Engineer: The minibinder covers helices, strands and loops on a DUF4911 domain-containing protein from Aquificota, a surface mixing hydrophobic and charged side chains.

The target is: MLDDDLLERLSHPPRKSVNLMVKVDPSKLNFISMVVDGHGRIALPRTRSGKQGILDFLTSPDFVDDLYLILDDIKKNYDPTLEIVKDLGDNWLEAVT

The starting binder, our first baseline, is: MLSVEEAAERVANLDLNDLDVFIEIAEQLAELAEKEAEEDPENADEYRKIAKQARVLAEDAREALFKGSPNENLVDILKGHLSEVAYAFLKLQQ

Modelled complex:
């Protein structure tokens, strides 16, 4: 009973684990990371590969739509090569390997 | 020190908007997962994955704390991710 209750409580908050893997022009990665980081702290950027231009953006379901808008603006106005490679969502733990 | 269930209980009860507490718990989970990996060769790769995830989140929290005071949004994001790590750890032990 305790394990069932604890498991439910760990999953009870709205699914908060959203992790977008995004590919950008490597030479523009630091600026893109800074721009997203500066927009109301709605996502936490993490560099997965600086050489390949791979960023993770940690966010939540409450903020993911705003994150998509910011990334679309960056694609249109700064880095046309920007691509959202994978929406890991709840499965980001399995993707770490 | 703490058991996996005790560490997971602390994650579930994170009501604090304090990344220092988050970091402490994430590191405890990582240490526990590494210990389990050594004691359970059959699931060692899964436990090492859990440990790596917990350490990544702890480092993310440290960077956020270093950059300045986190807001409620950032803590909420990190709590959600750590809750998923704790959930996966408990499920692996069932």

Analyst: Structures and outcomes here are predictions, with no measurements behind them.

Engineer: The first step changes binder Leu57 to Ile, Asn71 to Glu and Ile77 to Leu. The originals touch target Trp92, Gly40/Arg41 and Leu58/Thr59/Phe63, respectively. Where does this variant stand?

Analyst: Level with the baseline in predicted binding, so it isn't kept. The hydrogen bond to target Gly40 disappears, while Leu77 reaches target Arg15, Ser17 and Ser60, perhaps compensating.

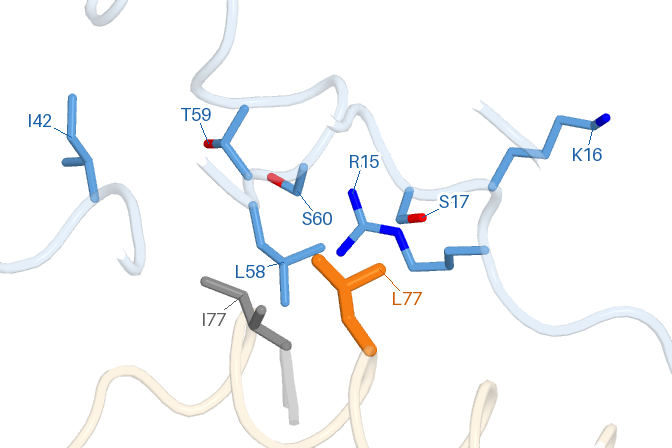
Ile77 to Leu near target Ser17, Thr59 and Ser60, with the old side chain gray, the new orange and target residues blue. Each close-up shows one of several predicted models, with close polar atoms joined by dashes; some don't hold up in repeat predictions, and the text doesn't count them.

Engineer: Is binding better after Leu74 to Trp, His81 to Leu and Val85 to Gly? Leu74 touches target Leu44, His81 meets target Ser17, Leu58 and Trp92, and Val85 grazes that tryptophan.

Analyst: No, it's predicted to be worse. No reliable placement emerges, so contacts can't identify the cause.

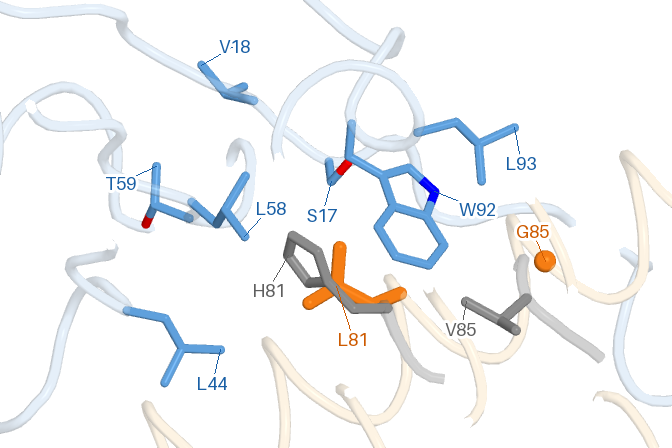
His81 to Leu and Val85 to Gly, near target Ser17, Leu58 and Trp92.

Engineer: Val56 rests on target Arg46, and Leu90 on target Leu6 and Leu7. Does Val56 to Met with Leu90 to Phe outperform the baseline?

Analyst: No, they're predicted to perform alike. Met56 adds target Val96 and Phe90 moves to target Leu10, but a lost salt bridge to target Arg9 may offset this.

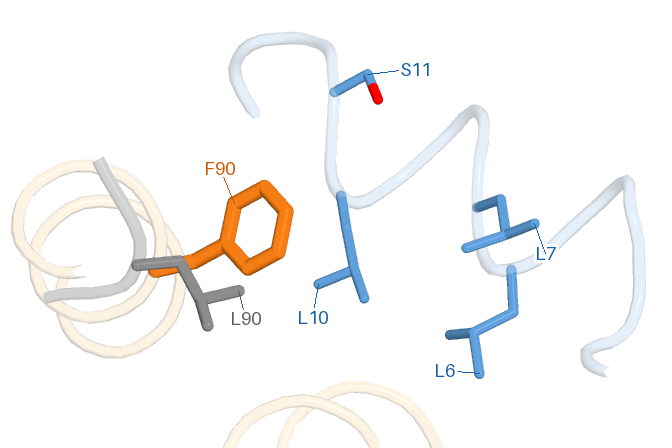
Leu90 to Phe, near target Leu6, Leu7 and Leu10.

Engineer: Does binding survive Lys49 to Tyr, Lys67 to His and Val85 to Tyr intact? The originals respectively touch target Glu94, pair with Asp37 and graze Trp92.

Analyst: No, predicted binding weakens, with no dependable pose. Losing the salt bridge or crowding target Trp92 might contribute.

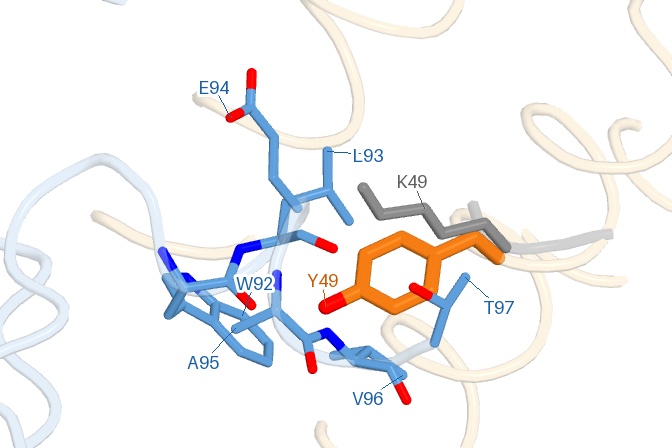
Lys49 to Tyr, overlaid on the earlier pose near target Glu94.

Engineer: Where do Ala12 to Ser and Tyr87 to Val leave us? Ala12 touches target Arg9 and Leu10; Tyr87 covers target Leu7, Leu10 and Ser11.

Analyst: Level, by prediction, so the baseline stays. Ser12 has no stable contact, but Val87 keeps both target leucines, which may suffice.

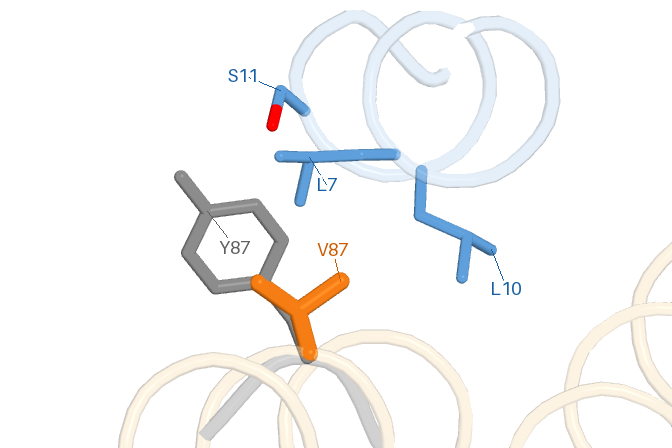
Tyr87 to Val, near target Leu7, Leu10 and Ser11.

Engineer: Glu84 hydrogen-bonds to target Ser17. Is binding better after Glu84 to Asp, with Tyr87 to Trp on that leucine patch?

Analyst: Better, yes, as modelled, and this becomes the baseline. Asp84 bonds to the backbone of target Lys16 and Ser17 plus the serine's side chain, while Trp87 meets target Arg9 and Leu10. The shorter acid plausibly fits this loop better, though either substitution could be responsible.

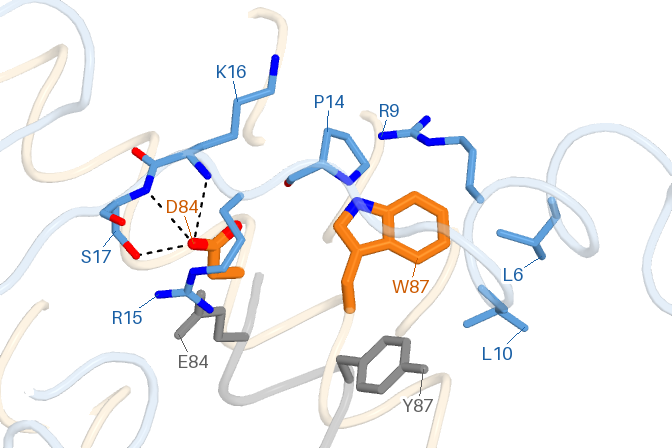
Glu84 to Asp and Tyr87 to Trp, near target Leu10, Lys16 and Ser17.

Engineer: Next come Asp84 to Pro and Trp87 to Tyr at those same sites, plus Gln28 to Glu, where there's no stable contact. Does this outperform the baseline?

Analyst: No, it's predicted to underperform. The binder shifts, with Glu28 reaching target Met1 and Leu2, and Tyr87 target Ser11. Proline loses the aspartate's hydrogen bonds, a likely cost.

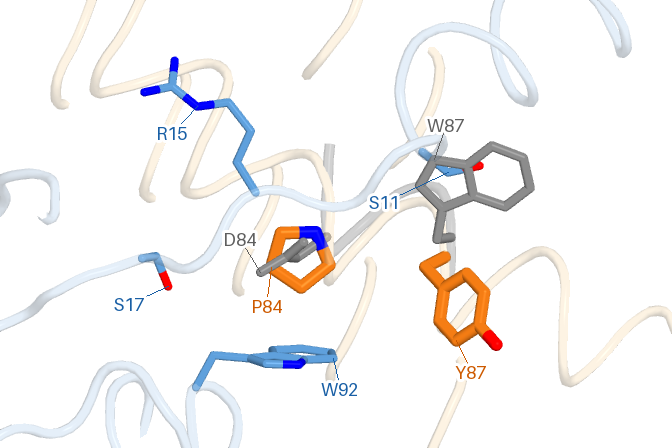
Asp84 to Pro and Trp87 to Tyr near target Ser11 and Ser17, with the old binder overlaid on the new pose.

Engineer: Does binding survive Lys49 to Ile and His81 to Leu intact? Besides packing, the originals now hydrogen-bond to target Asn91 and Asn19, respectively.

Analyst: No, it weakens in the prediction. In a shifted pose, Ile49 touches target Thr97, and Leu81 target Leu58 and Trp92. Neither side chain can hydrogen-bond, which probably matters.

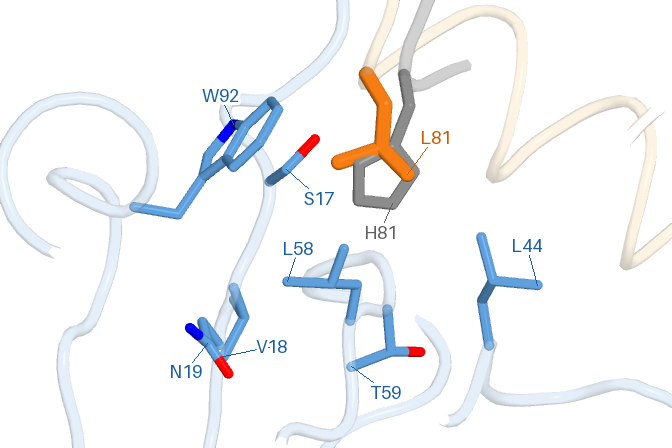
His81 to Leu, near target Asn19, Leu58 and Trp92.

Engineer: Asn71 leans on target Arg41. Where does Asn71 to Ser stand, combined with His81 to Glu beside target Leu58?

Analyst: Far behind in predicted binding, with no trustworthy pose. A charge may be costly in that partly hydrophobic site.

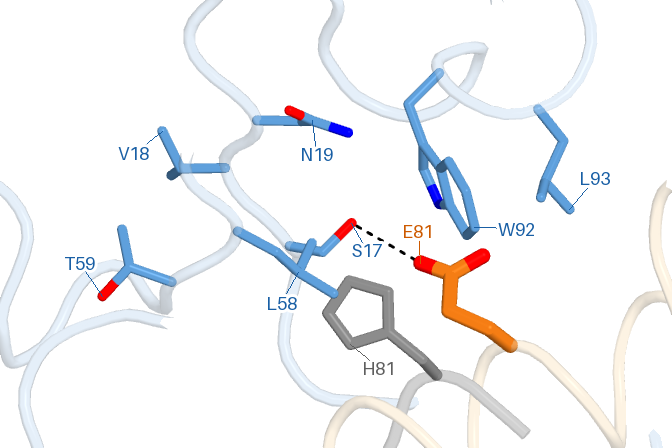
His81 to Glu, near target Ser17, Leu58 and Trp92.

Engineer: Lys52 touches target Leu93. Is binding better after Lys52 to Trp, with His81 to Tyr in the site just discussed?

Analyst: No, it's predicted to be far worse, and no convincing placement appears. The larger rings may not fit.

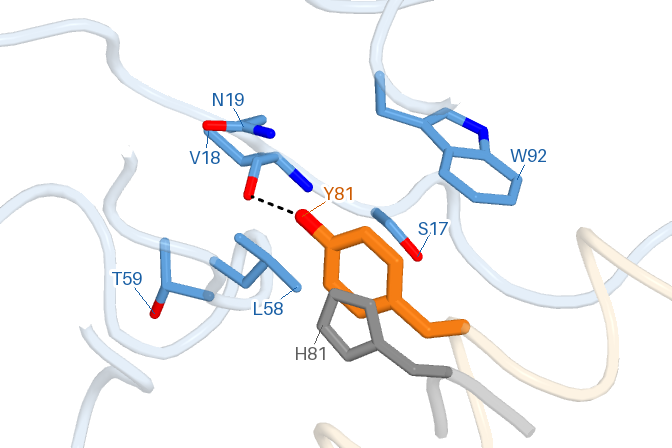
His81 to Tyr, near target Asn19, Leu58 and Trp92.

Engineer: Do Gln53 to Glu, Ser69 to Lys and Asp76 to Glu outperform the baseline? Gln53 contacts target Asp90, Trp92 and Leu93, Ser69 nothing consistently, and Asp76 target Phe63.

Analyst: Yes, in the prediction, and all three carry forward. The pose shifts: Glu53 forms a salt bridge with target Arg46, Glu76 hydrogen-bonds to target Ser60 despite nearby Asp62, and Lys69 stays free. Charge pairing and longer reach may both help.

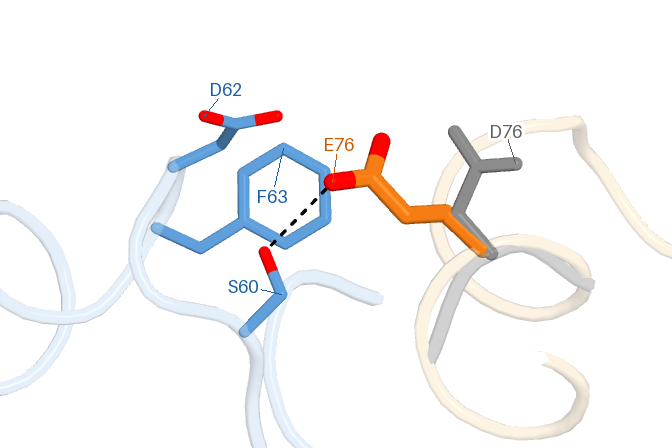
Asp76 to Glu near target Ser60, Asp62 and Phe63, with the old binder overlaid on the new pose.

Engineer: Does binding survive Val11 to Ser, Leu82 to Ile and Asp84 to Leu intact? The first two touch target Leu10, and Asp84 bonds to target Ser17.

Analyst: No, predicted binding weakens sharply. The binder moves, Ser11 and Ile82 disengage, and Leu84 meets target Pro14, Asp90, Trp92 and Leu93. That packing apparently can't replace what's lost.

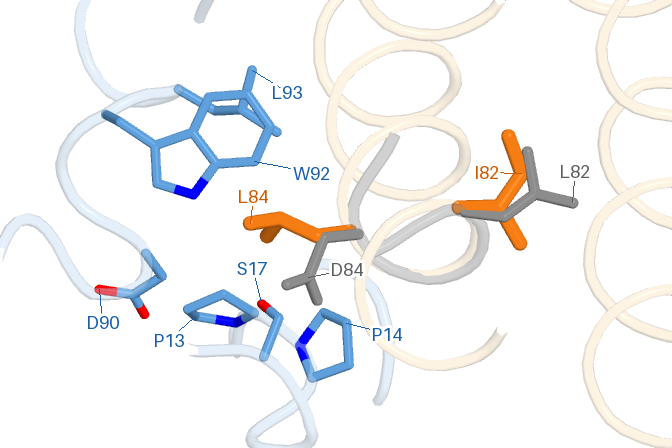
Asp84 to Leu and Leu82 to Ile near target Pro14, Ser17 and Trp92, with the old binder overlaid on the new pose.

Engineer: Where do Val4 to Ala, Asn73 to Leu and Glu76 to Tyr stand? Val4 grazes target Asp5; the others hydrogen-bond to target Gly40 and Ser60.

Analyst: Far behind, as computed. The pose shifts, Leu73 retains target Phe63, and Tyr76 bonds to target Asp62. Losing both original hydrogen bonds may outweigh that gain.

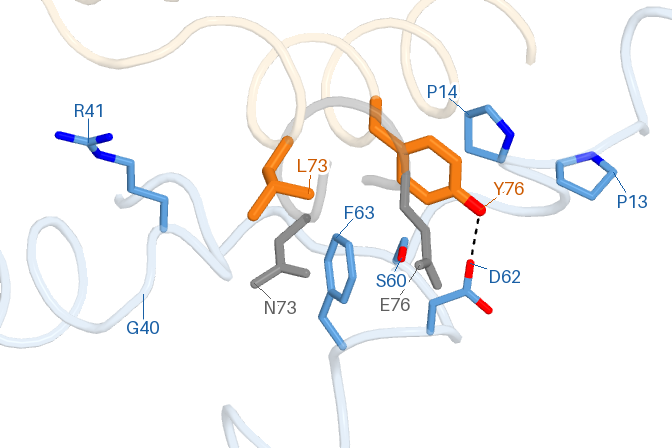
Glu76 to Tyr and Asn73 to Leu, near target Gly40, Ser60 and Phe63.

Engineer: Is binding better after Ala86 to Leu and Trp87 to Ser? Ala86 touches target Leu10 and Ser11, and Trp87 now target Ser11 and His12.

Analyst: No, it's predicted to be much worse. Leu86 keeps target Leu10, while Ser87 only brushes the surface. Removing the ring may sacrifice useful packing.

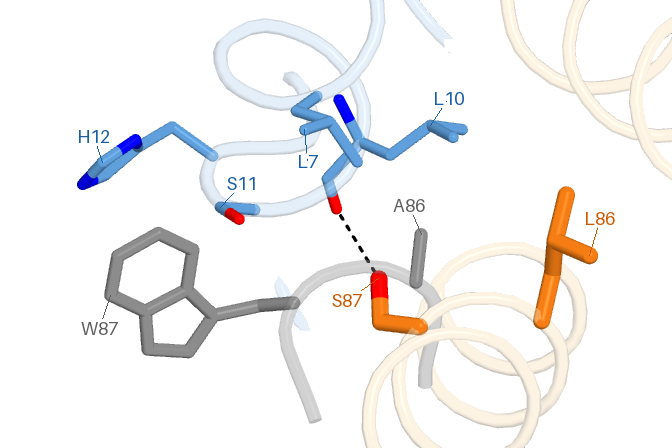
Ala86 to Leu and Trp87 to Ser, near target Leu10, Ser11 and His12.

Engineer: Do Leu16 to Val, Val56 to Leu and Pro70 to Val outperform the baseline? Val56 skims target Arg46; the others occupy loops without lasting contacts.

Analyst: Yes, by prediction, giving a new baseline. Leu56 lies against target Arg46, and both new valines stay free. The binder shifts, pairing its Lys69 with target Asp37 and bonding its His81 to the backbone of target Val18 and Thr59. Better seating may explain the gain, but no substitution is isolated.

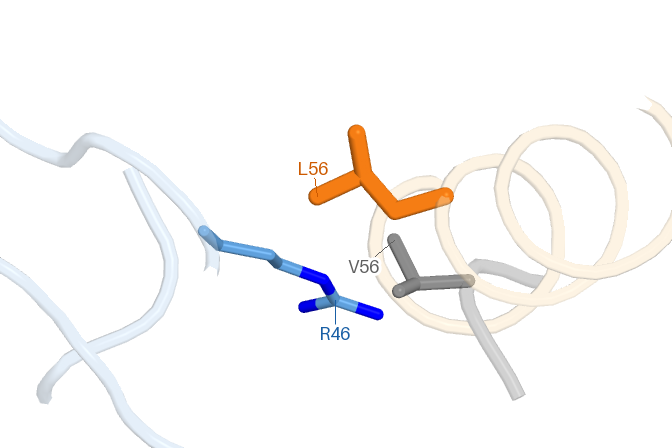
Val56 to Leu, beside target Arg46.

Engineer: Does binding survive Glu76 to Asn and His81 to Lys intact, given the originals' bonds to target Ser60 and that backbone?

Analyst: No, modelled binding weakens. Asn76 merely grazes target Phe63, and Lys81 bonds to target Asn19 instead, probably a poor exchange.

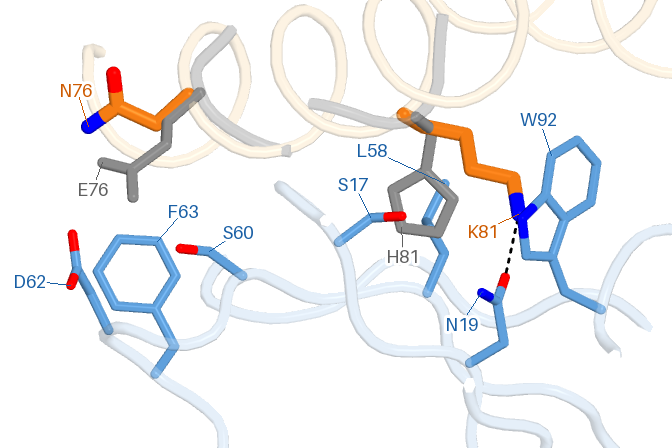
His81 to Lys and Glu76 to Asn, near target Asn19, Ser60 and Phe63.

Engineer: Where does a step with Lys69 to Phe, Asn71 to Tyr and Trp87 to Tyr stand? The originals engage target Asp37/Arg41, Gly40/Arg41 and Leu10/Pro13.

Analyst: Far behind in the prediction. Phe69 grazes target Arg41, Tyr71 rests on it, and Tyr87 covers target Leu7, Leu10 and Ser11. The binder loop's lost salt bridge and hydrogen bonds are likely costs.

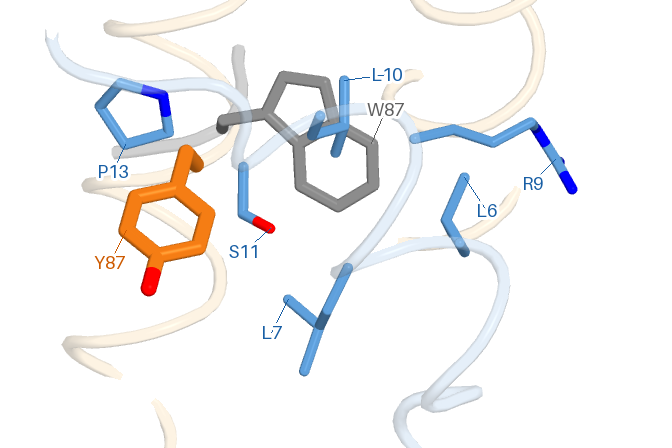
Trp87 to Tyr, near target Leu7, Leu10 and Pro13.

Engineer: Is binding better after Glu46 to Leu and Ser83 to Tyr? Glu46 touches target Leu93, and Ser83 just reaches target Lys16.

Analyst: Better, yes, as predicted, and both are kept. Leu46 meets target Leu93 and Tyr83 lies on target Pro14. Both pairings plausibly bury more hydrophobic surface.

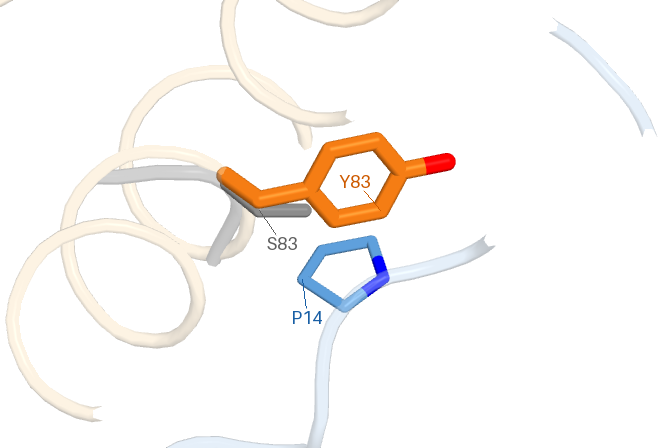
Ser83 to Tyr near target Pro14, with the old binder overlaid on the new pose.

Engineer: Which design is best overall?

Analyst: That last one, predicted to bind far better than the start: MLSVEEAAERVANLDVNDLDVFIEIAEQLAELAEKEAEEDPENADLYRKIAKEARLLAEDAREALFKGKVNENLVEILKGHLYDVAWAFLKLQQ

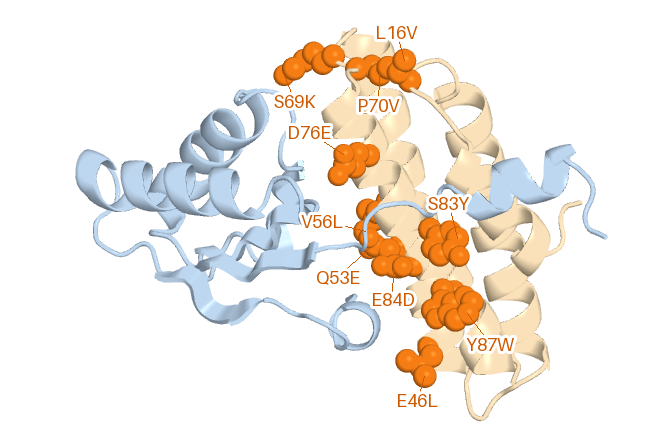
The final complex, with the target pale blue, the binder pale orange and side chains that differ from the start as orange spheres.

Engineer: What does this target want from a binder?

Analyst: The predictions favor binder His81 and Asp84, hydrogen-bonding around target Ser17, Val18 and Thr59. They also favor acids at binder positions 53 and 60 for target Arg46, Lys69 for target Asp37, Asn71 and Asn73 for target Gly40, and Glu76 for target Ser60. Binder Leu46, Leu56, Ile77 and Tyr83 supply hydrophobic packing.

They disfavor replacing binder His81 or trading the polar contacts at 69, 71, 73, 76 and 84 for hydrophobic bulk. Binder Trp87 also seems worth keeping, though the final contacts don't explain why. Because substitutions come in groups, each individual preference remains an inference.